Client: The target is an SDR family oxidoreductase from Streptomycetaceae, possibly just one domain of it.

Target sequence: MSPGASVVLFGGLAKERPYPGSTVVTTFNAGITGLVKTLAVEMAPHRVHALHPGLIGDSPKWRDVPNPPHSAQTPIGRLVTMAEIADATDFLLRNTGINAHDLYIDGGLLAT

Starting nanobody: QVQLQESGGGLVQAGGSLRLSCAASGSTISTYYMGWYRQAPGKEREQVAGISSRGRTSYADSVKGRFTISRDNDTVYLQMNSLKPEDTAVYYCAAFPANYDDYDYSESYWGQGTQVTVSS

Predicted starting complex, target first:
Amino acid sequence: MSPGASVVLFGGLAKERPYPGSTVVTTFNAGITGLVKTLAVEMAPHRVHALHPGLIGDSPKWRDVPNPPHSAQTPIGRLVTMAEIADATDFLLRNTGINAHDLYIDGGLLAT
Amino acid sequence: QVQLQESGGGLVQAGGSLRLSCAASGSTISTYYMGWYRQAPGKEREQVAGISSRGRTSYADSVKGRFTISRDNDTVYLQMNSLKPEDTAVYYCAAFPANYDDYDYSESYWGQGTQVTVSS
């Protein structure tokens, strides 16, 4: 691993909002949080983070679906975008004061 | 795998009513987010109404107060009252997975559509 490199692990919202059939996804999402903490200690001084996006509105799955699930419920009135996820990832990689953090990007969905 | 079958479309005079039904087969849709969509000739598909697995509903402004979405096990309904010529379209039923993020690869399903024609 390159000197000064850092890692972003992608999780999701299922550990906070489980649904019928989500057993594996929920477990995996929760496991990412523990993994990030362990790796941050073991790989020091390399930084390790988790990013937890919600539904991505301009992804191939949703971009052609008008008013996709949960969009109206989301406080910002829409799903997050690929560009917003990329910006958050870049922030975690470049901001050297952040480590071992779970960053949620869901437009506020989990607050509802 | 889920198959969705719409029924209840047809020709009706302005001011009339129709009730669309969407029956699921194959697997249960009880945990799915369900929606009614419509597409008129030369226009983009739009959401008419949506209903979550827990029963929370949403409506397009153009149909609010006139249309009611409801669900009963593996069937979803759209009660359409006070129909207008601009409601003329092919109406589609859709089922979307209930997940809150894109981690789950569960498929979304669409019906073949049913024609609603509102004459003036």

Consultant: Every structure and binding effect discussed here is predicted by computation, not measured.

Client: Numbering the nanobody sequentially, would you expect p.Tyr33Asp, p.Ser58Ala and p.Ser108Thr to destabilise the complex?

Consultant: Yes, it is likely destabilised, so the starting design remains the parent. Binder Tyr33, in CDR1, rests on target Pro69, while Ser58 and Ser108 make little or no contact. Losing that ring is a plausible cause, but the variant cannot be placed reliably.

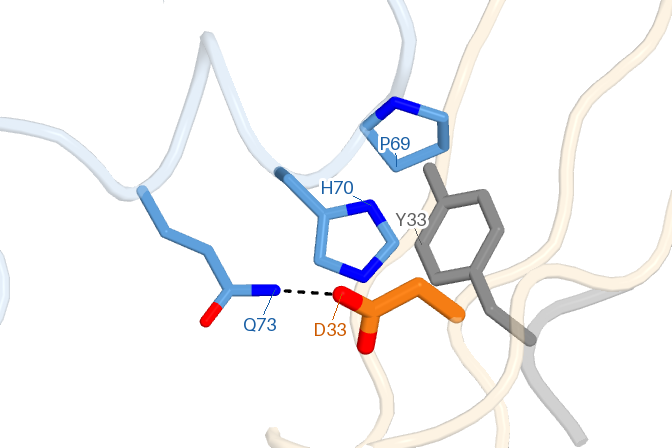
The site of p.Tyr33Asp near target Pro69, His70 and Gln73, with old side chains gray, new ones orange and target residues blue. Dashes in these pictures mark polar contacts in a single prediction; some don't hold up in repeat predictions, and the text doesn't count them.

Client: What do p.Tyr100Met, p.Asp101Leu and p.Ser108Asp do to the interaction?

Consultant: They are predicted to loosen it greatly, and the parent stays. In CDR3, Tyr100 lies against target Leu13, Arg17, His70 and Leu109, and Asp101 hydrogen-bonds to the target backbone at Leu13 and Ala14. With no dependable model of the variant, the culprit is unclear.

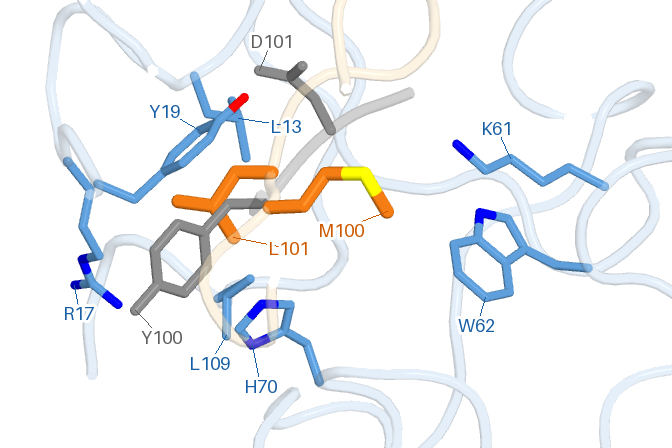
The sites of p.Tyr100Met and p.Asp101Leu, with target Leu13, Arg17, Tyr19 and His70.

Client: Do p.Asp101Val, p.Ser106Lys and p.Ser108Asn improve binding, or are they a liability?

Consultant: They improve predicted binding greatly, and this becomes the parent. Val101 trades aspartate's hydrogen bonds for packing against target Ala14 and Val25, nonpolar neighbours that may suit it better. Lys106 reaches target Tyr19 and bonds through its backbone to Lys61, while Asn108 settles against target Trp62.

Nearby, binder Asp102 and Tyr103 gain hydrogen bonds to target Ser59 and Asn29 respectively, though binder Asn99 and Tyr100 lose backbone bonds. The loop seems to resettle, and the three changes share the credit.

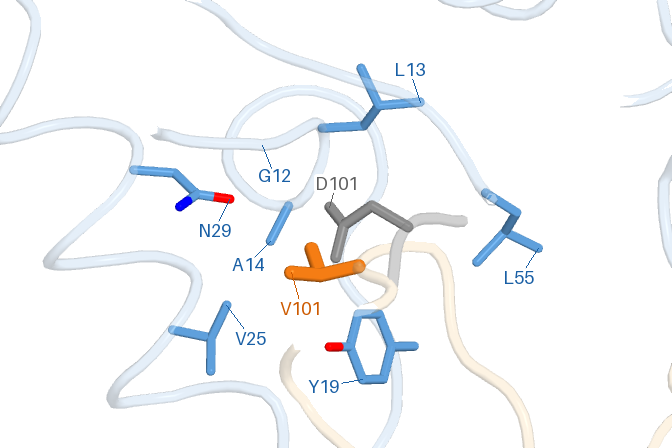
The site of p.Asp101Val, with target Gly12, Leu13, Ala14 and Val25.

Client: What's the binding outcome of p.Phe96Tyr, p.Val101Pro and p.Tyr103Ser?

Consultant: A large predicted reduction, so none is kept, and no clear binding arrangement emerges. Binder Phe96 sits against target Trp62, Val65 and Pro69, where an added hydroxyl may be unwelcome. Proline constrains the loop, and serine probably cannot match Tyr103's reach to target Gly11 and Asn29.

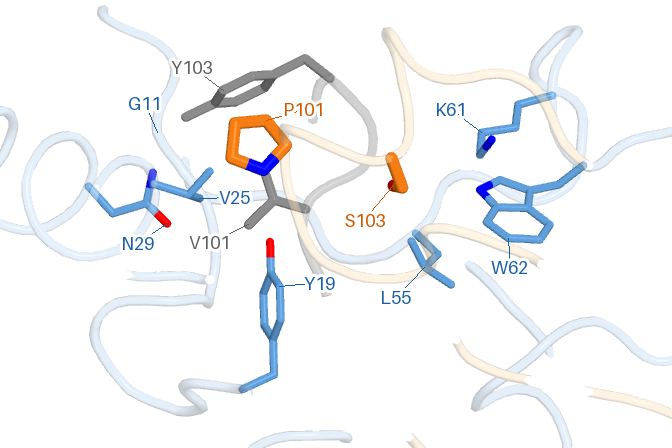
The sites of p.Val101Pro and p.Tyr103Ser, with target Gly11, Val25 and Asn29.

Client: Does binding survive p.Asp102Phe, p.Tyr105Glu and p.Asn108Met intact?

Consultant: No, it is predicted to weaken sharply, and the parent stands. Phe102 touches target Phe10, Pro53 and Ile56, but cannot make aspartate's hydrogen bonds to Ser59, Trp62 and the Ile56 backbone. Glu105 only grazes target Lys61, which tyrosine leans on. Met108 widens its contacts, yet the added packing apparently cannot cover the losses.

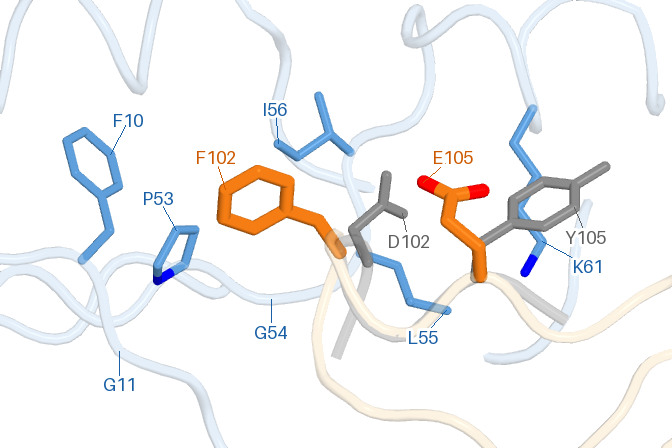
The sites of p.Asp102Phe and p.Tyr105Glu, with target Phe10, Pro53, Ile56 and Lys61.

Client: Would p.Thr28Ser, p.Ser58Gly and p.Tyr100Leu be a step backward?

Consultant: No, a predicted step forward, and all three enter the parent. Leu100 keeps tyrosine's contacts with target Arg17, Tyr19 and His70, and exchanges Leu109 for Leu55, perhaps a better fit. Binder Asn108 gains a hydrogen bond to the target's Lys61 backbone, though bonds to target Tyr19 and Ser59 disappear. Positions 28 and 58 make no lasting contact either way, but could matter indirectly.

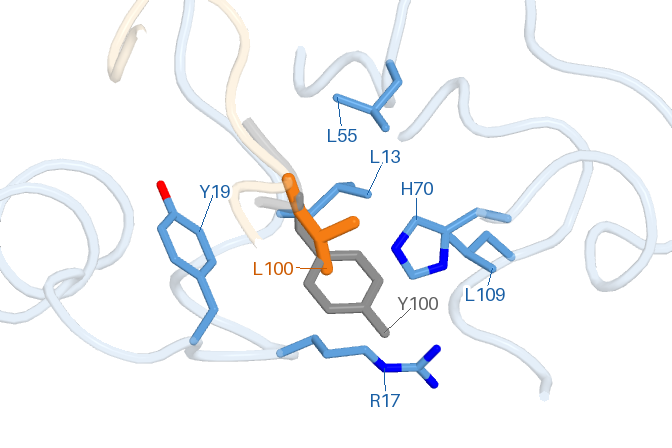
The site of p.Tyr100Leu, with target Arg17, Tyr19, Leu55, His70 and Leu109.

Client: Would you expect p.Tyr33Phe and p.Asp102Glu to destabilise the complex?

Consultant: No, it is likely stabilised, and both are carried forward. Phe33 gives up a hydrogen bond to target His70 but still covers His70 and Pro69. Glu102 keeps the packing on target Leu55 and Ile56 and the bond to Ile56's backbone. It also restores a bond to target Trp62 that the parent's aspartate lacks, perhaps through its longer reach.

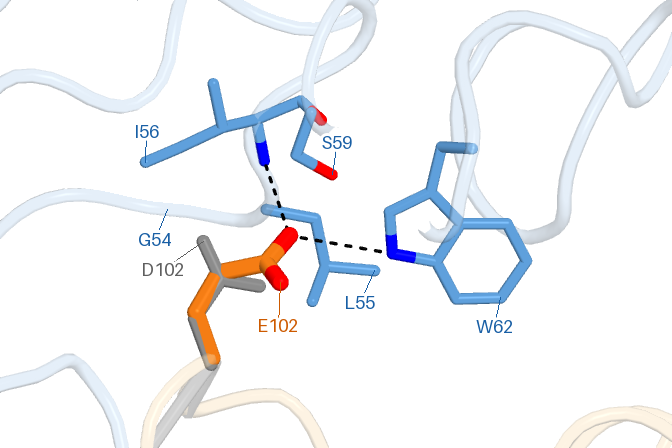
The site of p.Asp102Glu, with target Leu55, Ile56, Ser59 and Trp62.

Client: What do p.Phe96Ile and p.Ala98Tyr do to the interaction?

Consultant: They are expected to loosen it severely, so both are dropped. The variant's position is uncertain. Isoleucine lacks the flat face that Phe96 offers target Trp62, and tyrosine may be too bulky where Ala98 just brushes target Tyr19 and Pro20.

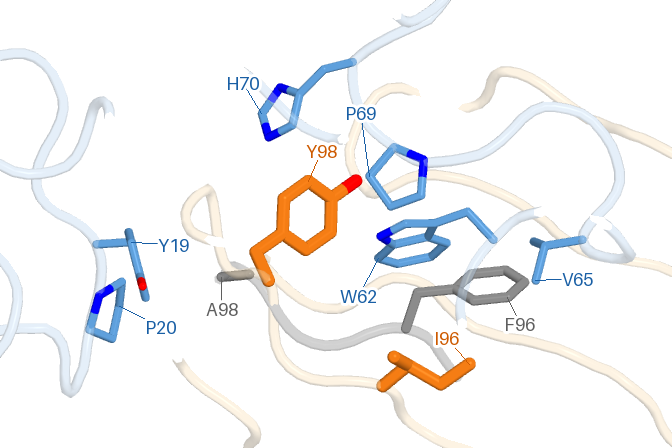
The sites of p.Phe96Ile and p.Ala98Tyr, with target Tyr19, Pro20, Trp62 and Pro69.

Client: Do p.Ala98His, p.Glu102Ile and p.Asn108Asp help, or are they a liability?

Consultant: They're a serious predicted liability, with no trustworthy placement, and the parent stays. Isoleucine cannot supply Glu102's hydrogen bonds. Aspartate lacks the amide donor that Asn108 presumably offers the target's Lys61 backbone, and histidine adds bulk at 98.

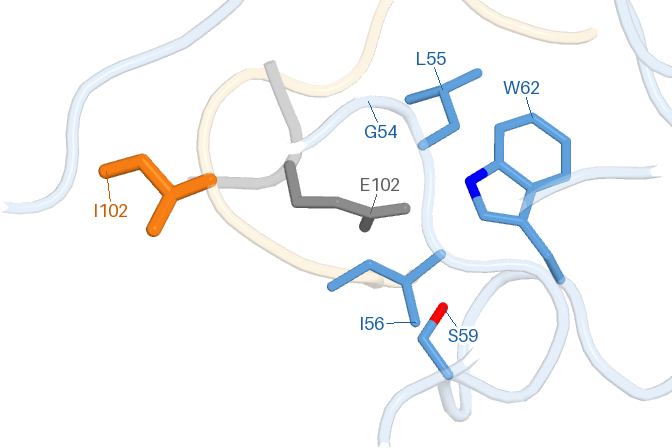
The site of p.Glu102Ile, with the variant laid onto the parent's pose beside target Leu55, Ile56 and Trp62.

Client: What's the binding outcome of p.Phe96Gly, p.Leu100Gln and p.Asp104Trp?

Consultant: A steep predicted reduction, so the parent is retained. Glycine removes the ring at 96, and glutamine makes position 100 polar. Tryptophan replaces a small acid that hydrogen-bonds to target Tyr19 and touches Val25. Any could matter, and the modelled complex is too uncertain to say which.

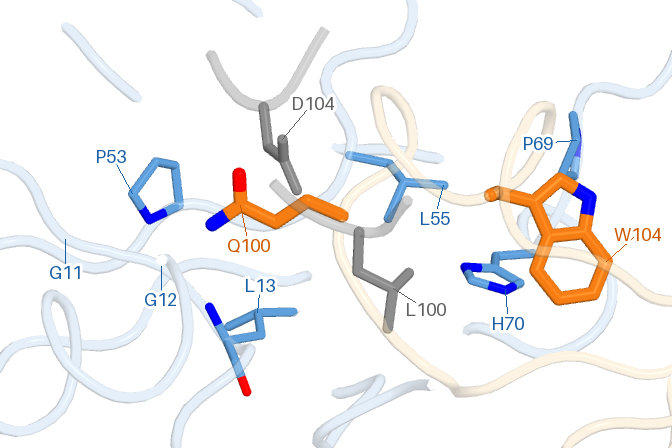
The sites of p.Leu100Gln and p.Asp104Trp, with target Leu13, Leu55 and His70.

Client: Does binding survive p.Phe33Val, p.Leu100Ile and p.Glu102Leu intact?

Consultant: No, predicted binding weakens greatly, no settled arrangement appears, and the changes are discarded. Valine offers less surface to target Pro69 and His70, isoleucine branches closer to the backbone than leucine, and Leu102 has no carboxylate for target Ile56 and Trp62. Being hydrophobic is apparently not enough.

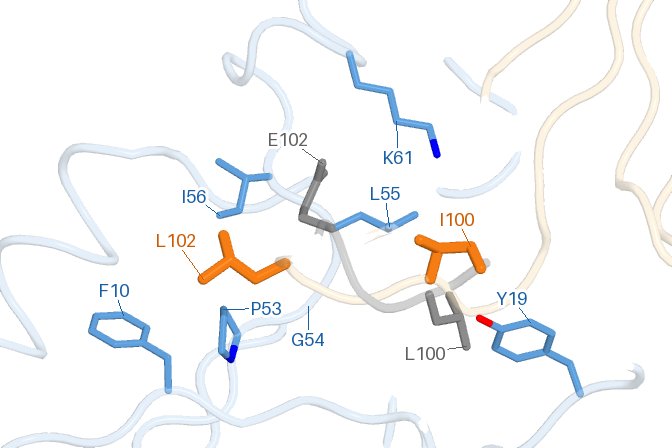
The sites of p.Leu100Ile and p.Glu102Leu, with target Tyr19, Leu55 and Ile56.

Client: Would p.Leu100Asp, p.Asp104Tyr and p.Lys106Gln be a step backward?

Consultant: Yes, predicted binding worsens greatly, and the parent stands. Asp100 only skims target Tyr19, Lys61 and Trp62, suggesting that an acid fits leucine's site poorly, and Tyr104 finds no stable partner. Binder Glu102 also loses target Leu55 and its bond to Ile56. Gln106 keeps the bond to target Lys61, which uses the binder's backbone.

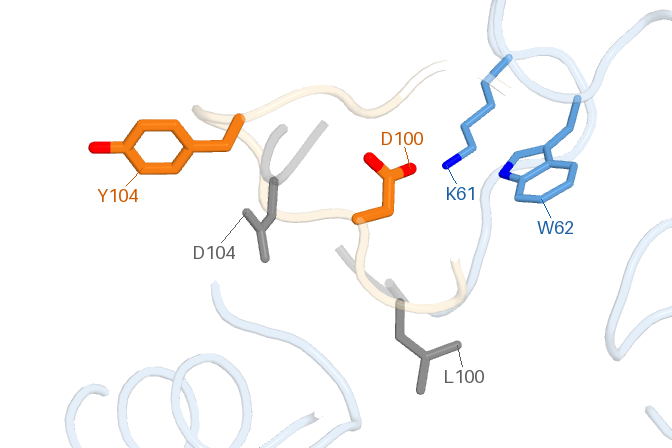
The sites of p.Leu100Asp and p.Asp104Tyr, with the old binder laid onto the new pose near target Lys61 and Trp62.

Client: Would you expect p.Phe33Tyr, p.Pro97Ile and p.Tyr105Gln to destabilise the complex?

Consultant: Yes, it is likely much less stable, so none is kept. Tyr33 holds target Pro69 but loses His70, and Gln105 leaves target Lys61. Ile97 gains contacts with target Tyr19 and Lys61, while binder Tyr103 loses its bond to target Gly11. Removing proline may let the loop shift, though these mixed contacts don't explain so large a drop.

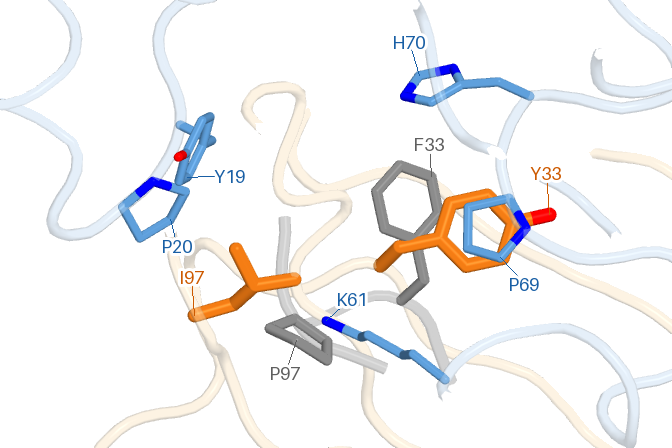
The sites of p.Phe33Tyr and p.Pro97Ile, with target Tyr19, Lys61, Pro69 and His70.

Client: What do p.Phe33His, p.Leu100Val and p.Tyr103Ile do to the interaction?

Consultant: They loosen it markedly in the prediction, and the parent stays. His33 retains only target Pro69, and Val100 scarcely reaches target Tyr19, Leu55 and His70. Ile103, with no hydroxyl, loses target Gly11 and Asn29. Binder Val101 also slips off target Ala14 and Val25, suggesting that these loop residues position one another.

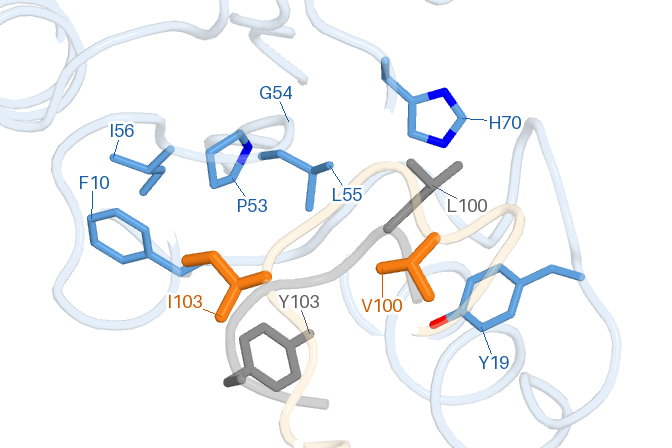
The sites of p.Leu100Val and p.Tyr103Ile, with target Tyr19, Leu55 and His70.

Client: Do p.Phe96Val, p.Val101Trp and p.Glu102Tyr improve binding, or are they a liability?

Consultant: They're a major predicted liability and are set aside. No credible complex emerges. Valine shrinks the surface facing target Trp62, while two large rings may crowd the stretch where Val101 meets target Gly12, Ala14 and Val25 and Glu102 bonds to target Ile56.

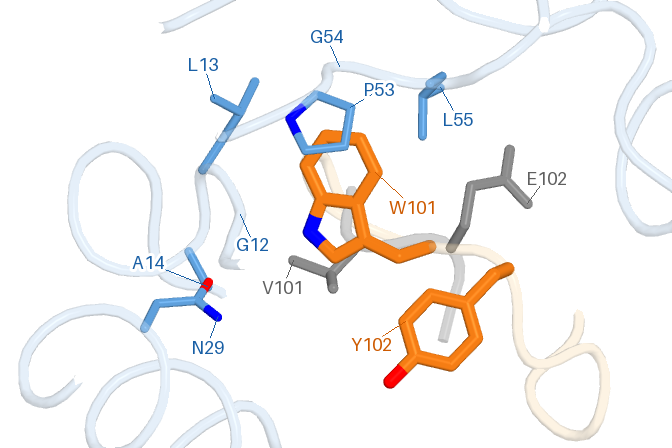
The sites of p.Val101Trp and p.Glu102Tyr, with target Gly12, Ala14, Gly54 and Leu55.

Client: What's the binding outcome of p.Phe33Trp, p.Asp104Val and p.Asn108Glu?

Consultant: A large predicted reduction, leaving the parent in place and the variant's position unresolved. Tryptophan may be oversized beside target Pro69 and His70. Valine cannot make Asp104's bond to target Tyr19, and glutamate cannot donate one to the target's Lys61 backbone.

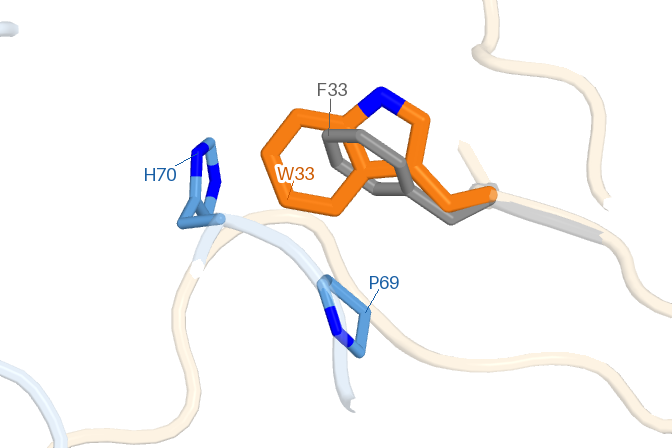
The site of p.Phe33Trp, with the variant laid onto the parent's pose beside target Pro69 and His70.

Client: Does binding survive p.Phe96Leu, p.Val101Trp and p.Tyr103Ile intact?

Consultant: No, it is expected to weaken greatly, so the parent holds. Leu96 keeps all of phenylalanine's partners. Trp101, however, moves toward target Gly11 and Phe28, Ile103 makes no lasting contact, and binder Glu102 loses its bonds to target Ile56 and Trp62. That points toward a disturbed loop tip, without isolating either change there.

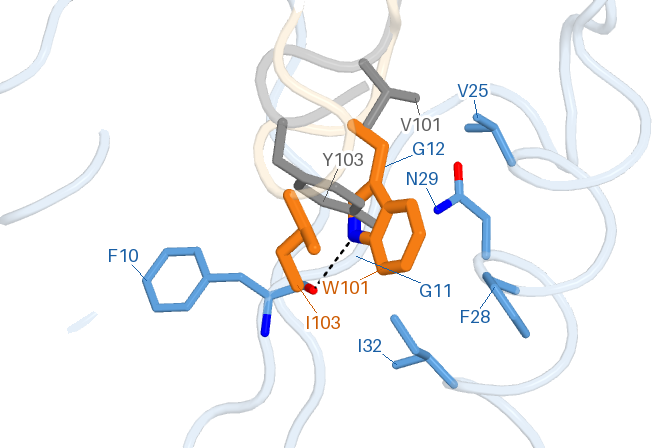
The sites of p.Val101Trp and p.Tyr103Ile, with target Gly11, Val25, Phe28 and Asn29.

Client: Would p.Asn99Glu, p.Tyr103Lys and p.Tyr105Gly be a step backward?

Consultant: Yes, a long one by prediction, and none is adopted. Glu99 still rests on target Tyr19, but Lys103 loses target Gly11 and Asn29, and Gly105 has no side chain to lay against target Lys61. Binder Asp104 also loses its packing, so the flanking tyrosines may help brace it.

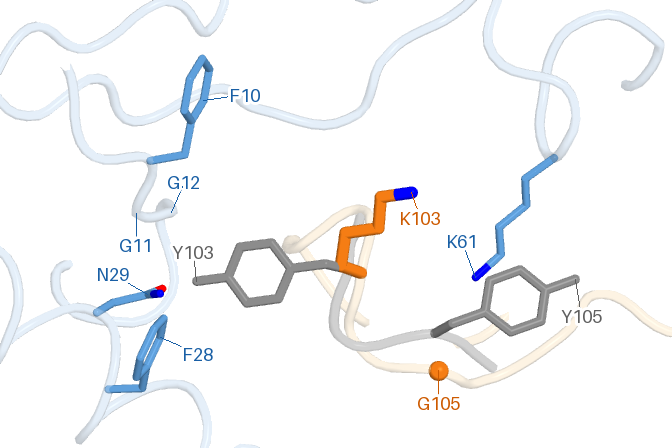
The sites of p.Tyr103Lys and p.Tyr105Gly, with target Gly11, Asn29 and Lys61.

Client: Would you expect p.Leu100Val, p.Tyr103Asp and p.Tyr105Asn to destabilise the complex?

Consultant: Yes, it is likely destabilised substantially, and the parent stays. Asp103 abandons target Gly11 and Asn29 for Tyr19, which binder Asp104 loses, and Asn105 leaves target Lys61. Val100 here makes good contact with target Leu13, Arg17, His70 and Leu109, plus a backbone bond to Leu55. The missing tyrosines therefore seem the likelier cause.

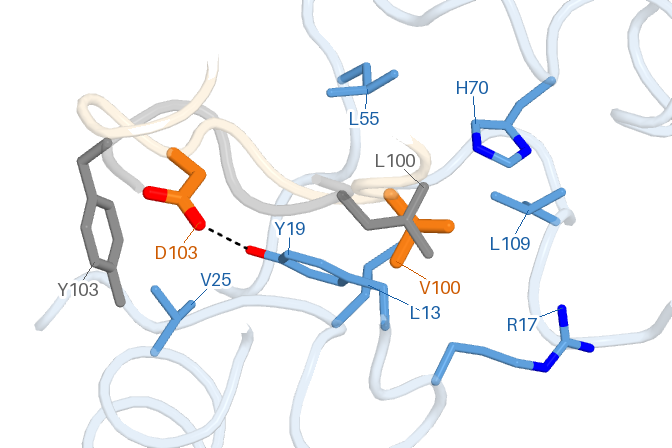
The sites of p.Leu100Val and p.Tyr103Asp, with target Leu13, Arg17, Tyr19 and Leu55.

Client: Which design comes out best overall?

Consultant: The one from step seven, with a confidently modelled interface and far better predicted binding than the start. It carries p.Thr28Ser, p.Tyr33Phe, p.Ser58Gly, p.Tyr100Leu, p.Asp101Val, p.Asp102Glu, p.Ser106Lys and p.Ser108Asn.

Final sequence: QVQLQESGGGLVQAGGSLRLSCAASGSSISTYFMGWYRQAPGKEREQVAGISSRGRTGYADSVKGRFTISRDNDTVYLQMNSLKPEDTAVYYCAAFPANLVEYDYKENYWGQGTQVTVSS

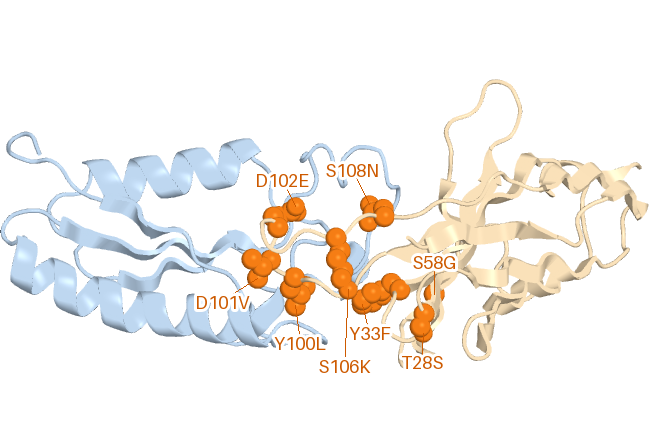
The whole final complex, with the target pale blue, the binder pale orange and side chains that differ from the start as orange spheres.

Client: So what does this target want from a binder?

Consultant: The predictions favor a CDR3 that combines moderate hydrophobic side chains with well-placed hydrogen bonds, although every step bundles changes, so individual preferences are inferred. They favor leucine at 100 against target Arg17, Tyr19, Leu55 and His70, and valine at 101 against Ala14 and Val25. Position 102 suits an acid, preferably glutamate, for the target's Ile56 backbone and Trp62. Tyr103 reaches target Gly11 and Asn29, and Asp104 bonds to target Tyr19.

Around these, they favor phenylalanine at 33 and 96 over the target's Pro69 region, with Tyr105 and Asn108 against target Lys61. Framework Tyr37 and Gln47 bond to target Pro66 and Asn67, but are never varied.

They disfavor variants that put bulk at 98 or 101, remove the acid at 102 or 104, replace the tyrosine at 103 or 105, or place an acid at 108. Extra packing does not appear to pay when it costs the loop its hydrogen bonds.